Computational notebook: a 94-residue minibinder against a Streptomyces sigma factor

The target is a sigma-70 family RNA polymerase sigma factor from Streptomyces, and the sequence used may be one domain of it. Sigma factors guide RNA polymerase to promoters. All structures here are modelled, and the effect of each sequence change is likewise inferred from computed confidence in the interface; nothing has been measured, and whether any of these designs binds is unknown.

Target sequence: MTADPIAPLSEAAKRVAERLVFGDTDGAIAAHLYLSVHGVRSQLQAARRHVGCPPGASRAVLVHSLLIARHVDPPVCRRPAPHLDENEQRLLLALTRHSRNATIGAAIGVSPRDVRAEIDSLLAKTCADNTAHLLGLAHVWELLEDTASASAPSAAGPA

Starting binder sequence: PELSAEDRRLVAEILHLRQEFREAQQQLRDSPPEAMLTLVDGFEDALYEIRERASGEEVEALADQVRRELAERALEYFEGRDRALAAEIAAQLA

Folding the sequences together gives this model.
Amino acid sequence: MTADPIAPLSEAAKRVAERLVFGDTDGAIAAHLYLSVHGVRSQLQAARRHVGCPPGASRAVLVHSLLIARHVDPPVCRRPAPHLDENEQRLLLALTRHSRNATIGAAIGVSPRDVRAEIDSLLAKTCADNTAHLLGLAHVWELLEDTASASAPSAAGPA
Amino acid sequence: PELSAEDRRLVAEILHLRQEFREAQQQLRDSPPEAMLTLVDGFEDALYEIRERASGEEVEALADQVRRELAERALEYFEGRDRALAAEIAAQLA
Repeated sequence: MTADPIAPLSEAAKRVAERLVFGDTDGAIAAHLYLSVHGVRSQLQAARRHVGCPPGASRAVLVHSLLIARHVDPPVCRRPAPHLDENEQRLLLALTRHSRNATIGAAIGVSPRDVRAEIDSLLAKTCADNTAHLLGLAHVWELLEDTASASAPSAAGPA
Repeated sequence: PELSAEDRRLVAEILHLRQEFREAQQQLRDSPPEAMLTLVDGFEDALYEIRERASGEEVEALADQVRRELAERALEYFEGRDRALAAEIAAQLA
């Protein structure tokens, strides 16, 4: 079956994906939806095929792809957006595109063995449970939009 | 040069998943062929999630190796049972 990223997700995959953006564990999703843990995992893999993720995409890349394609809504969060410095912003962007420590490290200028520590620091700062949740929060806080600087009406200028 | 404590736990998780797959595969002996594809999908997702948590390149490689082993076992299962699914799995291995 060929991927068609503009078609809607199956209802089963959508229900699982909606929980993943909150950072829910496989066990929590399974309990909430009355599925086995294995069933949850198989639905996530089907979602990867549906949106055409790169081979071996992390759950973070999957979450980002699902949110960009509007298959699921971002998680609810009342906390204000944290301030991210340039390095933290670079890491956040790398997590939307890369799934391996070697490629993440190359994107942010650190050795692959230091990548996990950088991720853990960012998770702690944002109070994200895992990188899937982090990418969900990044969409809530609009930390990934290029249009933020373009919408600053410098182009409109004061009259 | 030694694995961190967390990476050692991840290695144990990967090897546990491999054993679980072998046991589950035996239980699918008389099941429809789609059950084996669903089985592989779930274990692949689990292995990708473990790999995402790894620090060491060696642990990432082990997760990838086990994923390929599972796909190869699925391919062997489908050869002679379902040529379309076997071709799909073979394409994923390439």

The site on the target is mostly helical. One part runs from Asp26 through His38, Arg41, Ser42, Leu44, Gln45, Arg48 and Arg49. Next to it lie the loop Pro55 to Ser58 and the residues Arg59 and Ala60. The rest is formed by Ser99, Arg100, Asn101 and Ala102, with Pro112, Arg113, Arg116 and Thr131. Arginines are frequent, so much of the surface is positively charged.

The starting binder covers this site mainly with its helix 2. Its Asp41 pairs with target Arg49, its Asp45 with target Arg48 and Arg59, and its Phe43 rests on target His38. Binder Glu52 hydrogen-bonds to the backbone of target Arg59 and to Thr131. Further along, the backbone of binder Ala54 and Ser55 bonds to target Asn101, and helix 3 adds Glu60, against Asn101, and Asp64, in a salt bridge with Arg100. This binder is the first baseline. Each mutant below is compared with the baseline of its moment.

The first mutant carries T38K + Y48Q + Q65A + A71L, two substitutions in helix 2 and two in helix 3. Predicted affinity falls sharply, and the baseline stays. Residues 65 and 71 have no steady contact with the target before or after. Lys38 keeps the backbone hydrogen bond to target His38. Tyr48 sits against target Gly56; Gln48 reaches Gly56, Ala57 and Ser58 and bonds to the backbone of Ser99. Binder Leu39, itself unchanged, loses its packing on His38. The contacts do not account for so large a drop, since position 48 appears to gain.

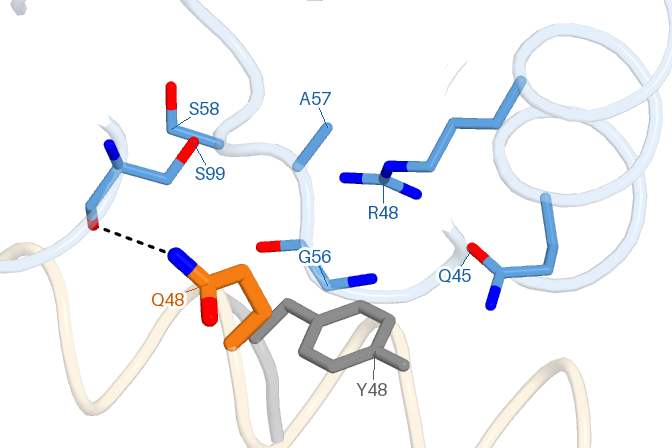
Close-up of Y48Q, old side chain gray and new one orange, with target residues Gln45, Arg48, Gly56, Ala57, Ser58 and Ser99 in blue. These views use one predicted model apiece and draw its polar contacts as dashes; the description keeps to bonds found in a majority of the models.

The next mutant is G42W + E88G, in helices 2 and 4. It is predicted to be strongly deleterious, so the baseline is unchanged. Gly42 lies close to target His38, Arg41 and Ser42 with only slight contact, while Glu88 has no steady contact. The model gives no dependable placement for the mutant, so no new contacts can be read. A likely reason is size: a bulky indole has to fit where there was no side chain at all.

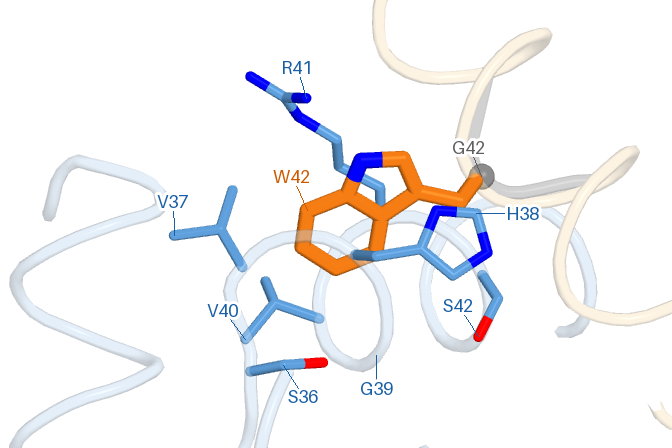
Close-up of G42W, laid onto the earlier design's pose, with target residues Ser36 to Ser42.

Mutant L37R + Q92E changes one residue at the start of helix 2 and one in helix 4. It is expected to help, and it becomes the baseline. Neither Leu37 nor Gln92 touches the target steadily. Arg37 now comes near target Arg49, a pairing of like charges that should not favor binding by itself, and Glu92 still makes no steady contact. The contacts therefore leave the gain unexplained, and the two substitutions cannot be separated.

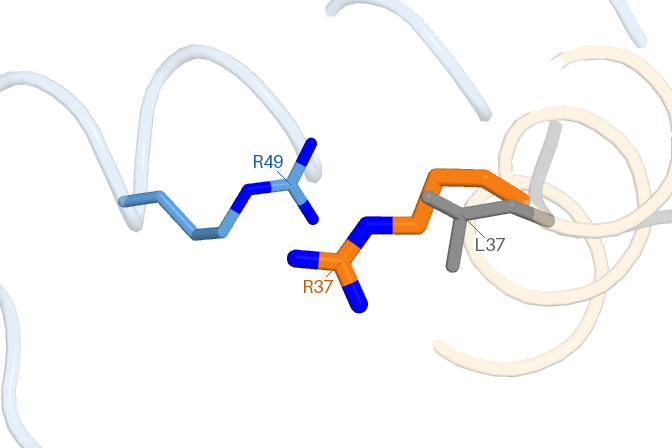
Close-up of L37R, with target residue Arg49.

In mutant A46W + D64Q, one substitution is in the middle of helix 2 and the other in helix 3. Predicted affinity drops steeply; the baseline holds. Ala46 packs on target Arg41, and Asp64 forms a salt bridge with target Arg100. No trustworthy pose emerges for the mutant. Tryptophan is much larger than alanine, and glutamine has no charge to offer Arg100, so either change could plausibly contribute.

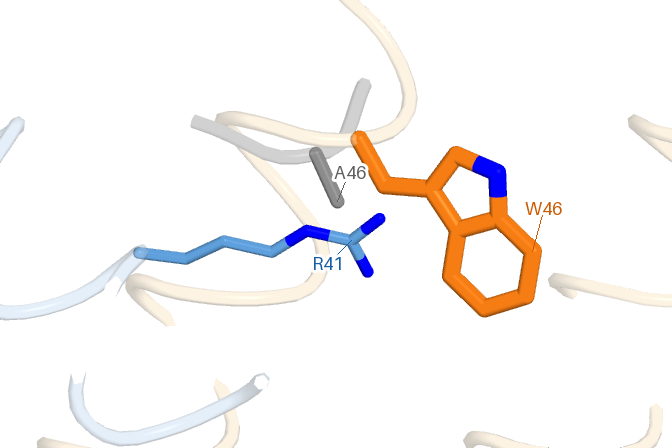
Close-up of A46W, with target residue Arg41.

Mutant P1W + G42W pairs a change at the binder's first residue with one in helix 2. The prediction is again strongly deleterious, and the baseline remains. Pro1 has no steady contact with the target, and Gly42 only grazes His38, Arg41 and Ser42. The mutant's placement is unreliable. Tryptophan at 42 has now failed with two different partners, neither replacing a residue that touched the target, which strengthens the inference that its bulk is the trouble.

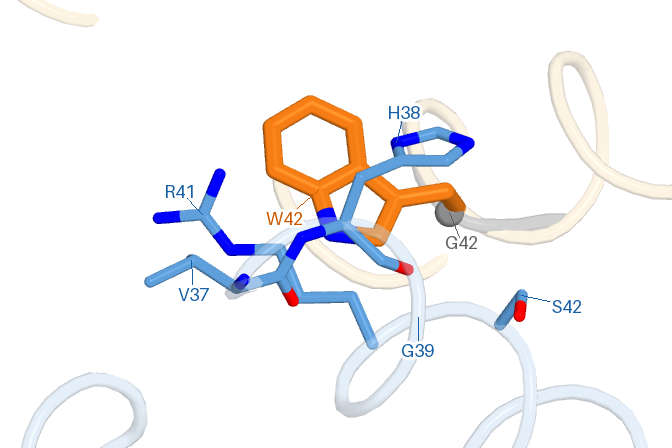
Close-up of G42W, laid onto the earlier design's pose, with target residues Val37, His38, Gly39, Arg41 and Ser42.

Mutant D45Y + R51L + E52D + R53Y rewrites much of the second half of helix 2. It is predicted to be far worse than the baseline, which is kept. Asp45 forms salt bridges with target Arg48 and Arg59, despite lying near the like-charged Asp26. Arg51 bonds to the backbone of target Gly56 and packs on Arg100. Glu52 makes several hydrogen bonds, and Arg53 only brushes Arg116. The mutant has no dependable pose. Losing the charge of Asp45 between two arginines is a plausible part of the cause, but four changes came together.

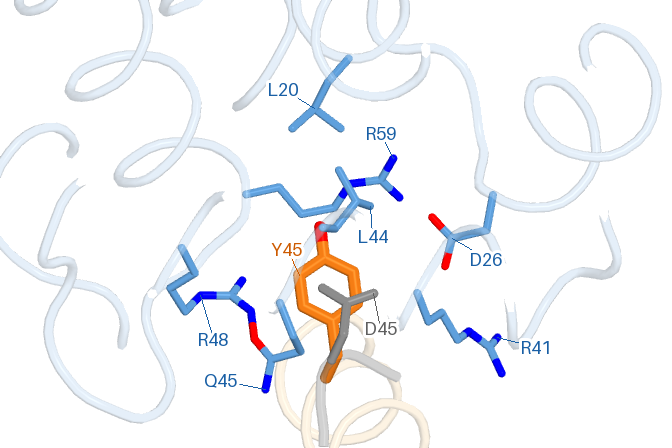
Close-up of D45Y, with target residues Leu20, Asp26, Arg41, Leu44, Gln45, Arg48 and Arg59.

Mutant E44K + E60K reverses a charge in helix 2 and another in helix 3. Predicted affinity collapses, and the baseline carries on. Glu44 hydrogen-bonds to target Gln45; Glu60 packs on target Asn101 and bonds to its backbone. The new contacts cannot be read with any confidence. Added positive charge on a surface this rich in arginine is a reasonable explanation, though the two lysines are not tested apart.

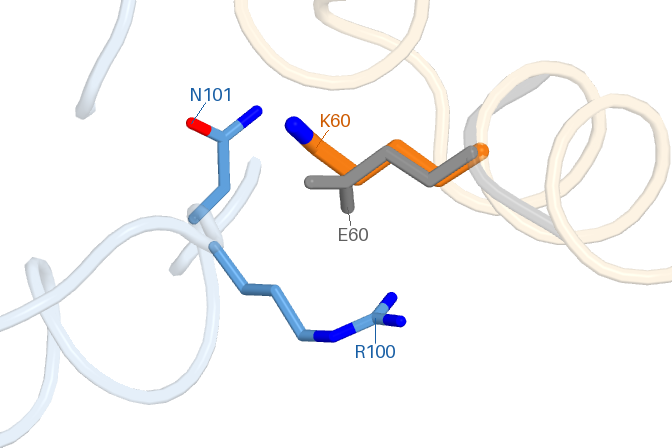
Close-up of E60K, laid onto the earlier design's pose, with target residues Arg100 and Asn101.

Mutant A46G + E52Q + E60D + D64L touches helix 2 twice and helix 3 twice. It is expected to hurt badly, and the baseline stands. Here the pose is readable, but shifted. Gly46 has little left of the packing on target Arg41. Gln52 moves its bonding to the backbone of Gly56 and to Asn101. Asp60 takes up a salt bridge with Arg100, while Leu64 loses the one that Asp64 made. Binder Asp45 also loses its packing on Leu44. The salt bridge is thus moved rather than lost, so the displaced binding mode may matter more than any single contact.

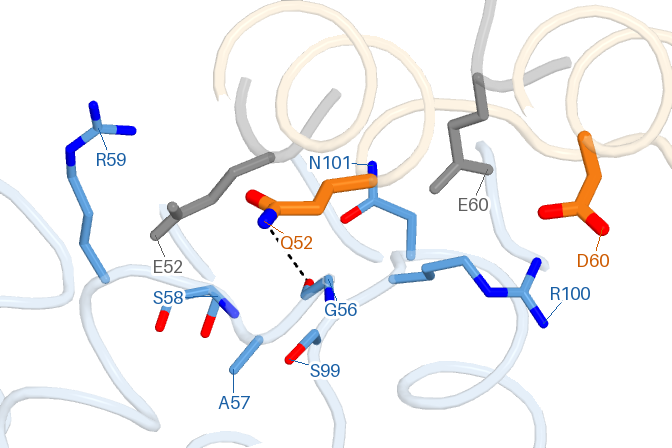
Close-up of E52Q and E60D, with target residues Gly56, Ala57, Ser58, Arg59, Ser99, Arg100 and Asn101.

Mutant L17F + E44I places one substitution in helix 1 and one in helix 2. It is predicted to be deleterious, and the baseline is retained. Phe17 packs on target Arg41, which Leu17 scarcely reached. Ile44 gives up the hydrogen bond to target Gln45 and keeps only marginal contact. The backbone bond from binder Thr38 to His38 disappears as well. Isoleucine cannot hydrogen-bond through its side chain, which suits the loss at Gln45, but the share of each substitution is unknown.

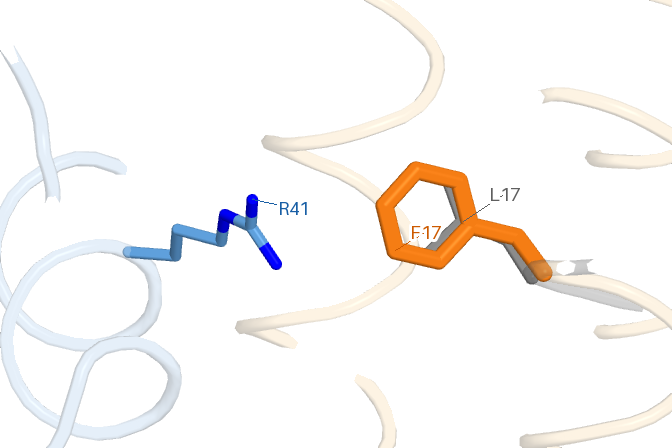
Close-up of L17F, with target residue Arg41.

Mutant F43I + E60M alters helix 2 and helix 3. Predicted affinity falls by a large margin, leaving the baseline in place. Phe43 packs on target His38, and Glu60 holds on to Asn101. The mutant's pose cannot be trusted. Isoleucine lacks the aromatic ring that faces the histidine, and methionine lacks the acid's charge and hydrogen-bonding groups; both losses are plausible causes.

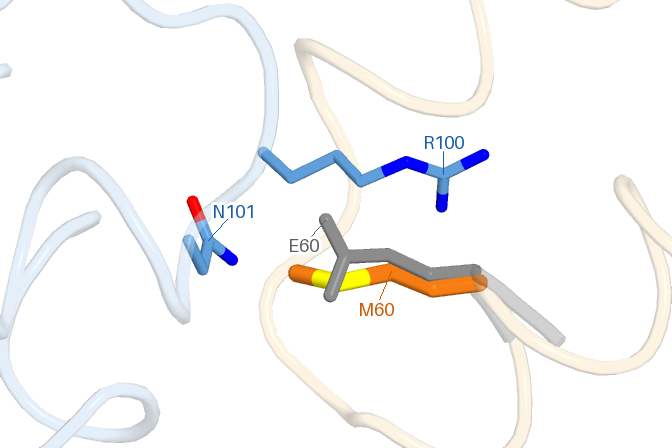
Close-up of E60M, laid onto the earlier design's pose, with target residues Arg100 and Asn101.

Mutant L17V + E49R combines a trimmed side chain in helix 1 with a reversed charge in helix 2. It is predicted to be far worse, so the baseline does not move. Leu17 only grazes target Arg41, whereas Glu49 packs on target Arg59. The model does not settle on a placement. An arginine facing Arg59 would probably be repelled, which makes E49R the likelier problem without proving it.

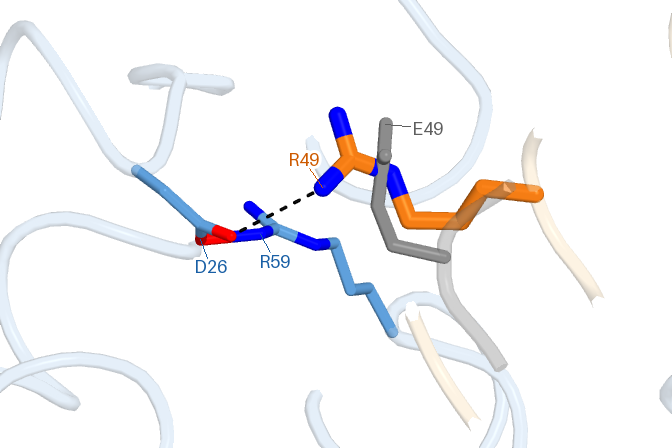
Close-up of E49R, with target residues Asp26 and Arg59.

Mutant E44Y + Y48Q + Q65A + R83P has two substitutions in helix 2, one in helix 3 and one in helix 4. The predicted effect is a loss, and the baseline stays. Positions 65 and 83 are away from the target throughout. Tyr44 drops the hydrogen bond to target Gln45 and hardly meets it. Gln48 stays on Gly56 and now bonds to its backbone. The weaker contact at Gln45 fits the result, yet proline in the middle of a helix is also a risk to the fold.

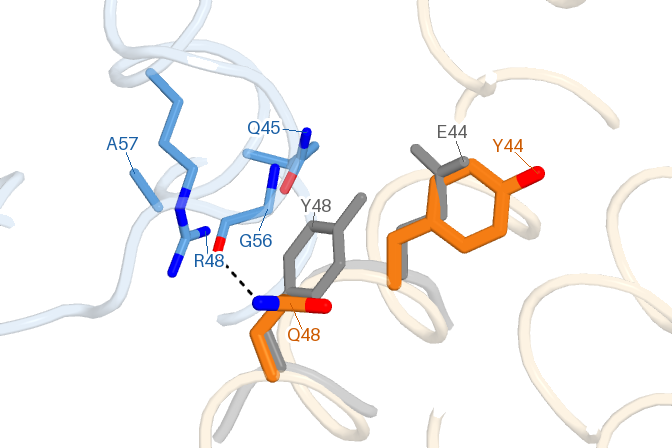
Close-up of Y48Q and E44Y, with target residues Gln45, Arg48, Gly56 and Ala57.

Mutant Y48I + A61D changes helix 2 and helix 3. It is predicted to be beneficial and becomes the new baseline. Ile48 keeps the packing on target Gly56 and adds Arg48. Ala61 had no steady contact, while Asp61 forms a salt bridge with target Arg100. Binder Glu60 joins in with its own salt bridge to Arg100, and Glu52 now packs on Arg59, though it loses its bond to Thr131. More negative charge around Arg100 is a sensible reason for the gain, with the part played by Ile48 left open.

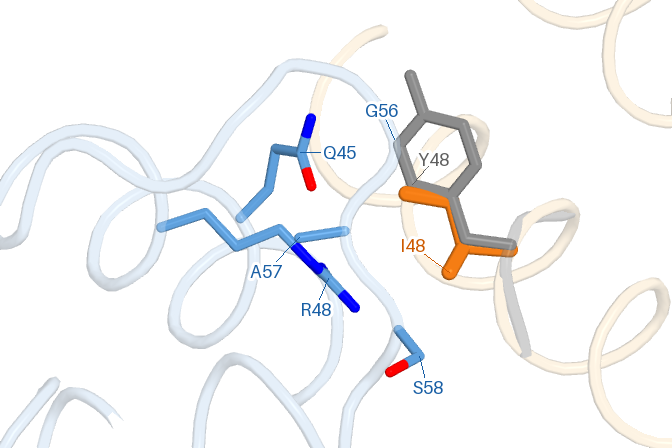
Close-up of Y48I, with target residues Gln45, Arg48, Gly56, Ala57 and Ser58.

Mutant T38E + G42A + E44Q + F78L has three substitutions in helix 2 and one in helix 3. Predicted affinity rises, and this mutant takes over as the baseline. Thr38 gives up its backbone bonds to target His38 and Ser42, and Glu38 has only faint contact. Ala42 exchanges a backbone bond to Ser42 for packing on His38 and Ser42. Gln44 packs on Gln45 in place of the hydrogen bond. Residue 78 does not touch the target. The small methyl group of Ala42 may fill space that glycine left empty, but no single substitution can be credited.

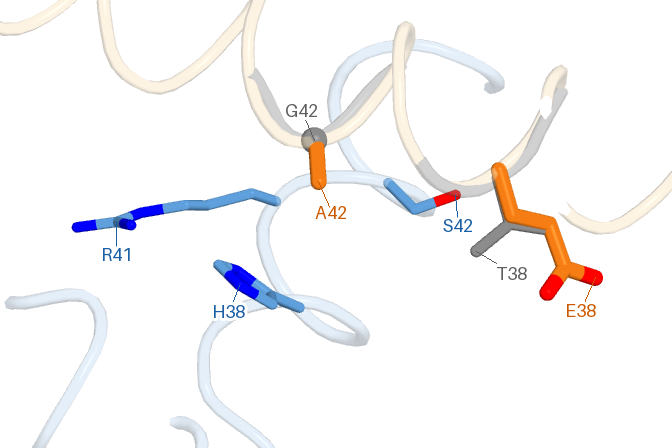
Close-up of G42A and T38E, with target residues His38, Arg41 and Ser42.

Mutant A54R + D61N alters the loop after helix 2 and the start of helix 3. It is expected to hurt, and the baseline is kept. Arg54 gains a salt bridge with target Asp120, but it crowds the like-charged Arg116, and the backbone bonds from binder residues 54 and 55 to Asn101 are lost. Asn61 still hydrogen-bonds to Arg100, without the charge of Asp61. The new salt bridge apparently does not repay these losses.

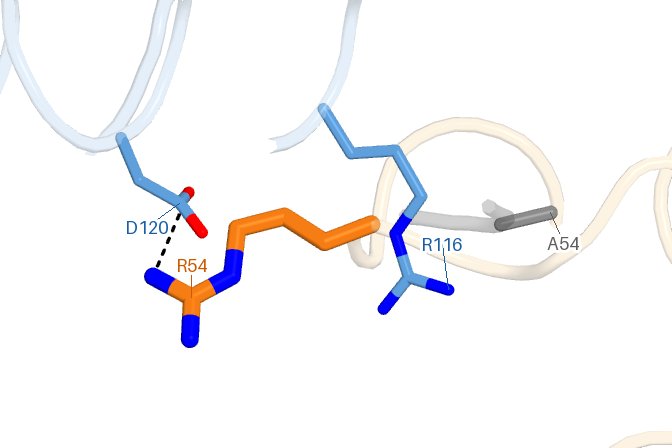
Close-up of A54R, with target residues Arg116 and Asp120.

Mutant I48L + E57D makes two conservative changes, in helix 2 and helix 3. It is predicted to be neutral, so the baseline is not replaced. Leu48 still packs on target Arg48 and Gly56 but leaves Ser58. Residue 57 has marginal contact either way. Binder Glu52 regains its bond to Thr131 and loses its packing on Arg59. Leucine and isoleucine are alike in size and greasiness, which agrees with the small effect.

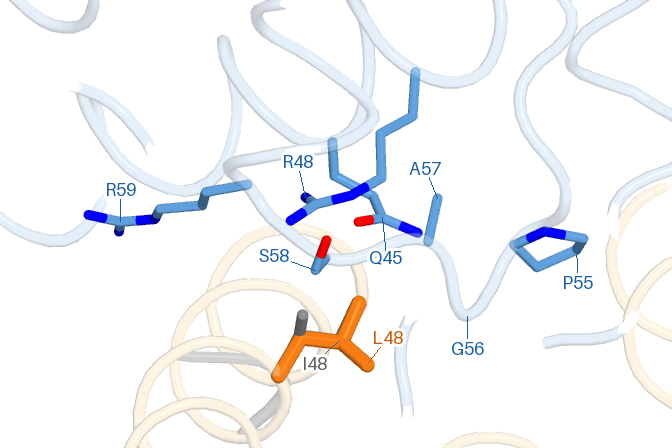
Close-up of I48L, with target residues Gln45, Arg48, Pro55, Gly56, Ala57, Ser58 and Arg59.

Mutant I48A + E60Q + D64L + E88Q spans helices 2, 3 and 4. It is predicted to be strongly deleterious, and the baseline remains. Ile48 packs on target Arg48, Gly56 and Ser58, while Glu60 and Asp64 both form salt bridges with Arg100; Glu88 makes no steady contact. The mutant has no pose worth interpreting. Removing two acids that face Arg100 is a probable contributor, alongside the smaller side chain at 48.

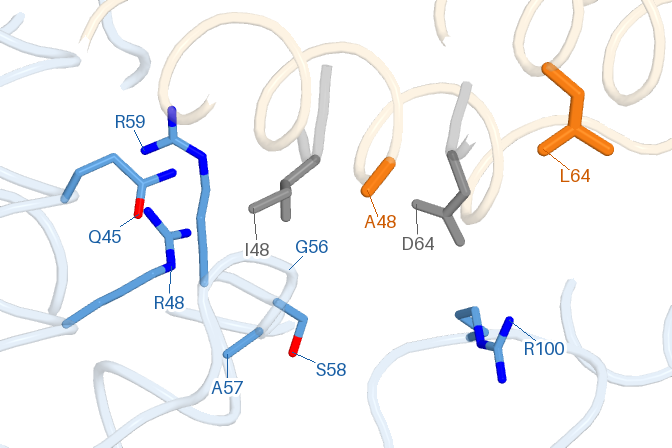
Close-up of I48A and D64L, with target residues Gln45, Arg48, Gly56, Ala57, Ser58, Arg59 and Arg100.

Mutant R37Q + D41N + E52G + S55Y has three substitutions in helix 2 and one in the following loop. Predicted affinity falls, and the baseline stays. Gln37 barely meets target Arg49. Asn41 keeps its packing on Ser42 and Gln45 but has a hydrogen bond to Arg49 where Asp41 had a salt bridge. Gly52 loses every side-chain contact with Ser58 and Arg59, keeping the backbone bond to Arg116. Tyr55 holds the contacts of Ser55. Binder Glu92 picks up a salt bridge with Arg49, evidently not enough to compensate for the lost contacts.

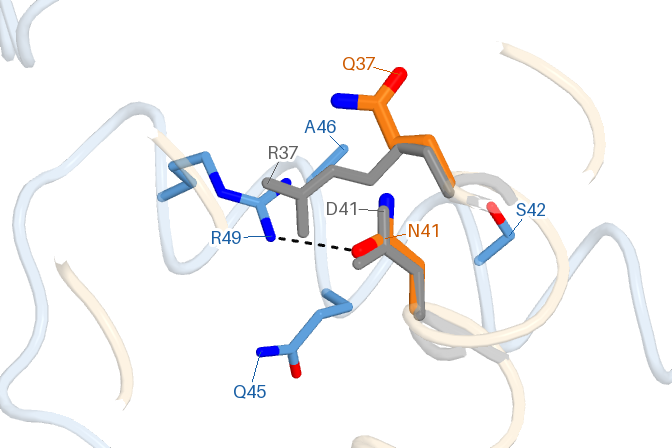
Close-up of D41N and R37Q, with target residues Ser42, Gln45, Ala46 and Arg49.

The best design overall is therefore the mutant that brought in T38E + G42A + E44Q + F78L, on top of L37R + Q92E and Y48I + A61D. It is predicted to be far better than the starting binder, with a confidently modelled interface.

Final binder sequence: PELSAEDRRLVAEILHLRQEFREAQQQLRDSPPEAMRELVDAFQDALIEIRERASGEEVEDLADQVRRELAERALEYLEGRDRALAAEIAAELA

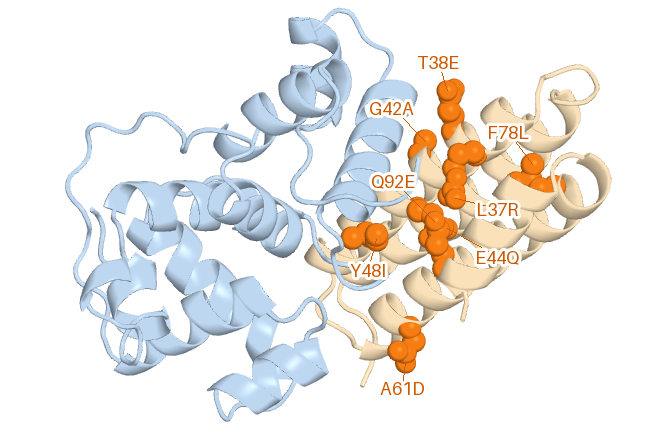
The whole final complex, target pale blue and binder pale orange, with the side chains that differ from the start shown as orange spheres.

What the predictions favor on this target is, first, acid opposite arginine. Binder Asp41 faces target Arg49, Asp45 faces Arg48 and Arg59, and Glu60, Asp61 and Asp64 gather around Arg100. Every mutant that neutralizes or reverses one of these charges is predicted to lose, though always with other substitutions present. Glu49 against Arg59 and Glu52 against Ser58 and Arg59 are also best left alone: arginine at 49, and aspartate, glutamine or glycine at 52, all appear only in losing mutants.

Second, side-chain size matters along helix 2. Position 42 wants something small: alanine is in the best design, and tryptophan fails twice. Alanine at 46 is the safe choice, since tryptophan and glycine both occur in mutants that fall far behind. Position 48 suits a medium-sized greasy residue, isoleucine or about equally leucine, while glutamine and alanine there come only with losses. Phe43 should keep its aromatic ring against His38. At 44, glutamine sits in the best design, and lysine, isoleucine and tyrosine do not pay off.

Third, the loop at Ala54 and Ser55 seems to work through its backbone bonds to Asn101, so a large charged residue at 54 is a risk. New positive charge near the target's arginines is generally best avoided. Arg37 is the exception, carried forward with Q92E for reasons the contacts do not show, and Arg51, present from the start, bonds to the backbone of Gly56. Because nearly all substitutions were tried in company, these are leanings to test one at a time, not settled rules.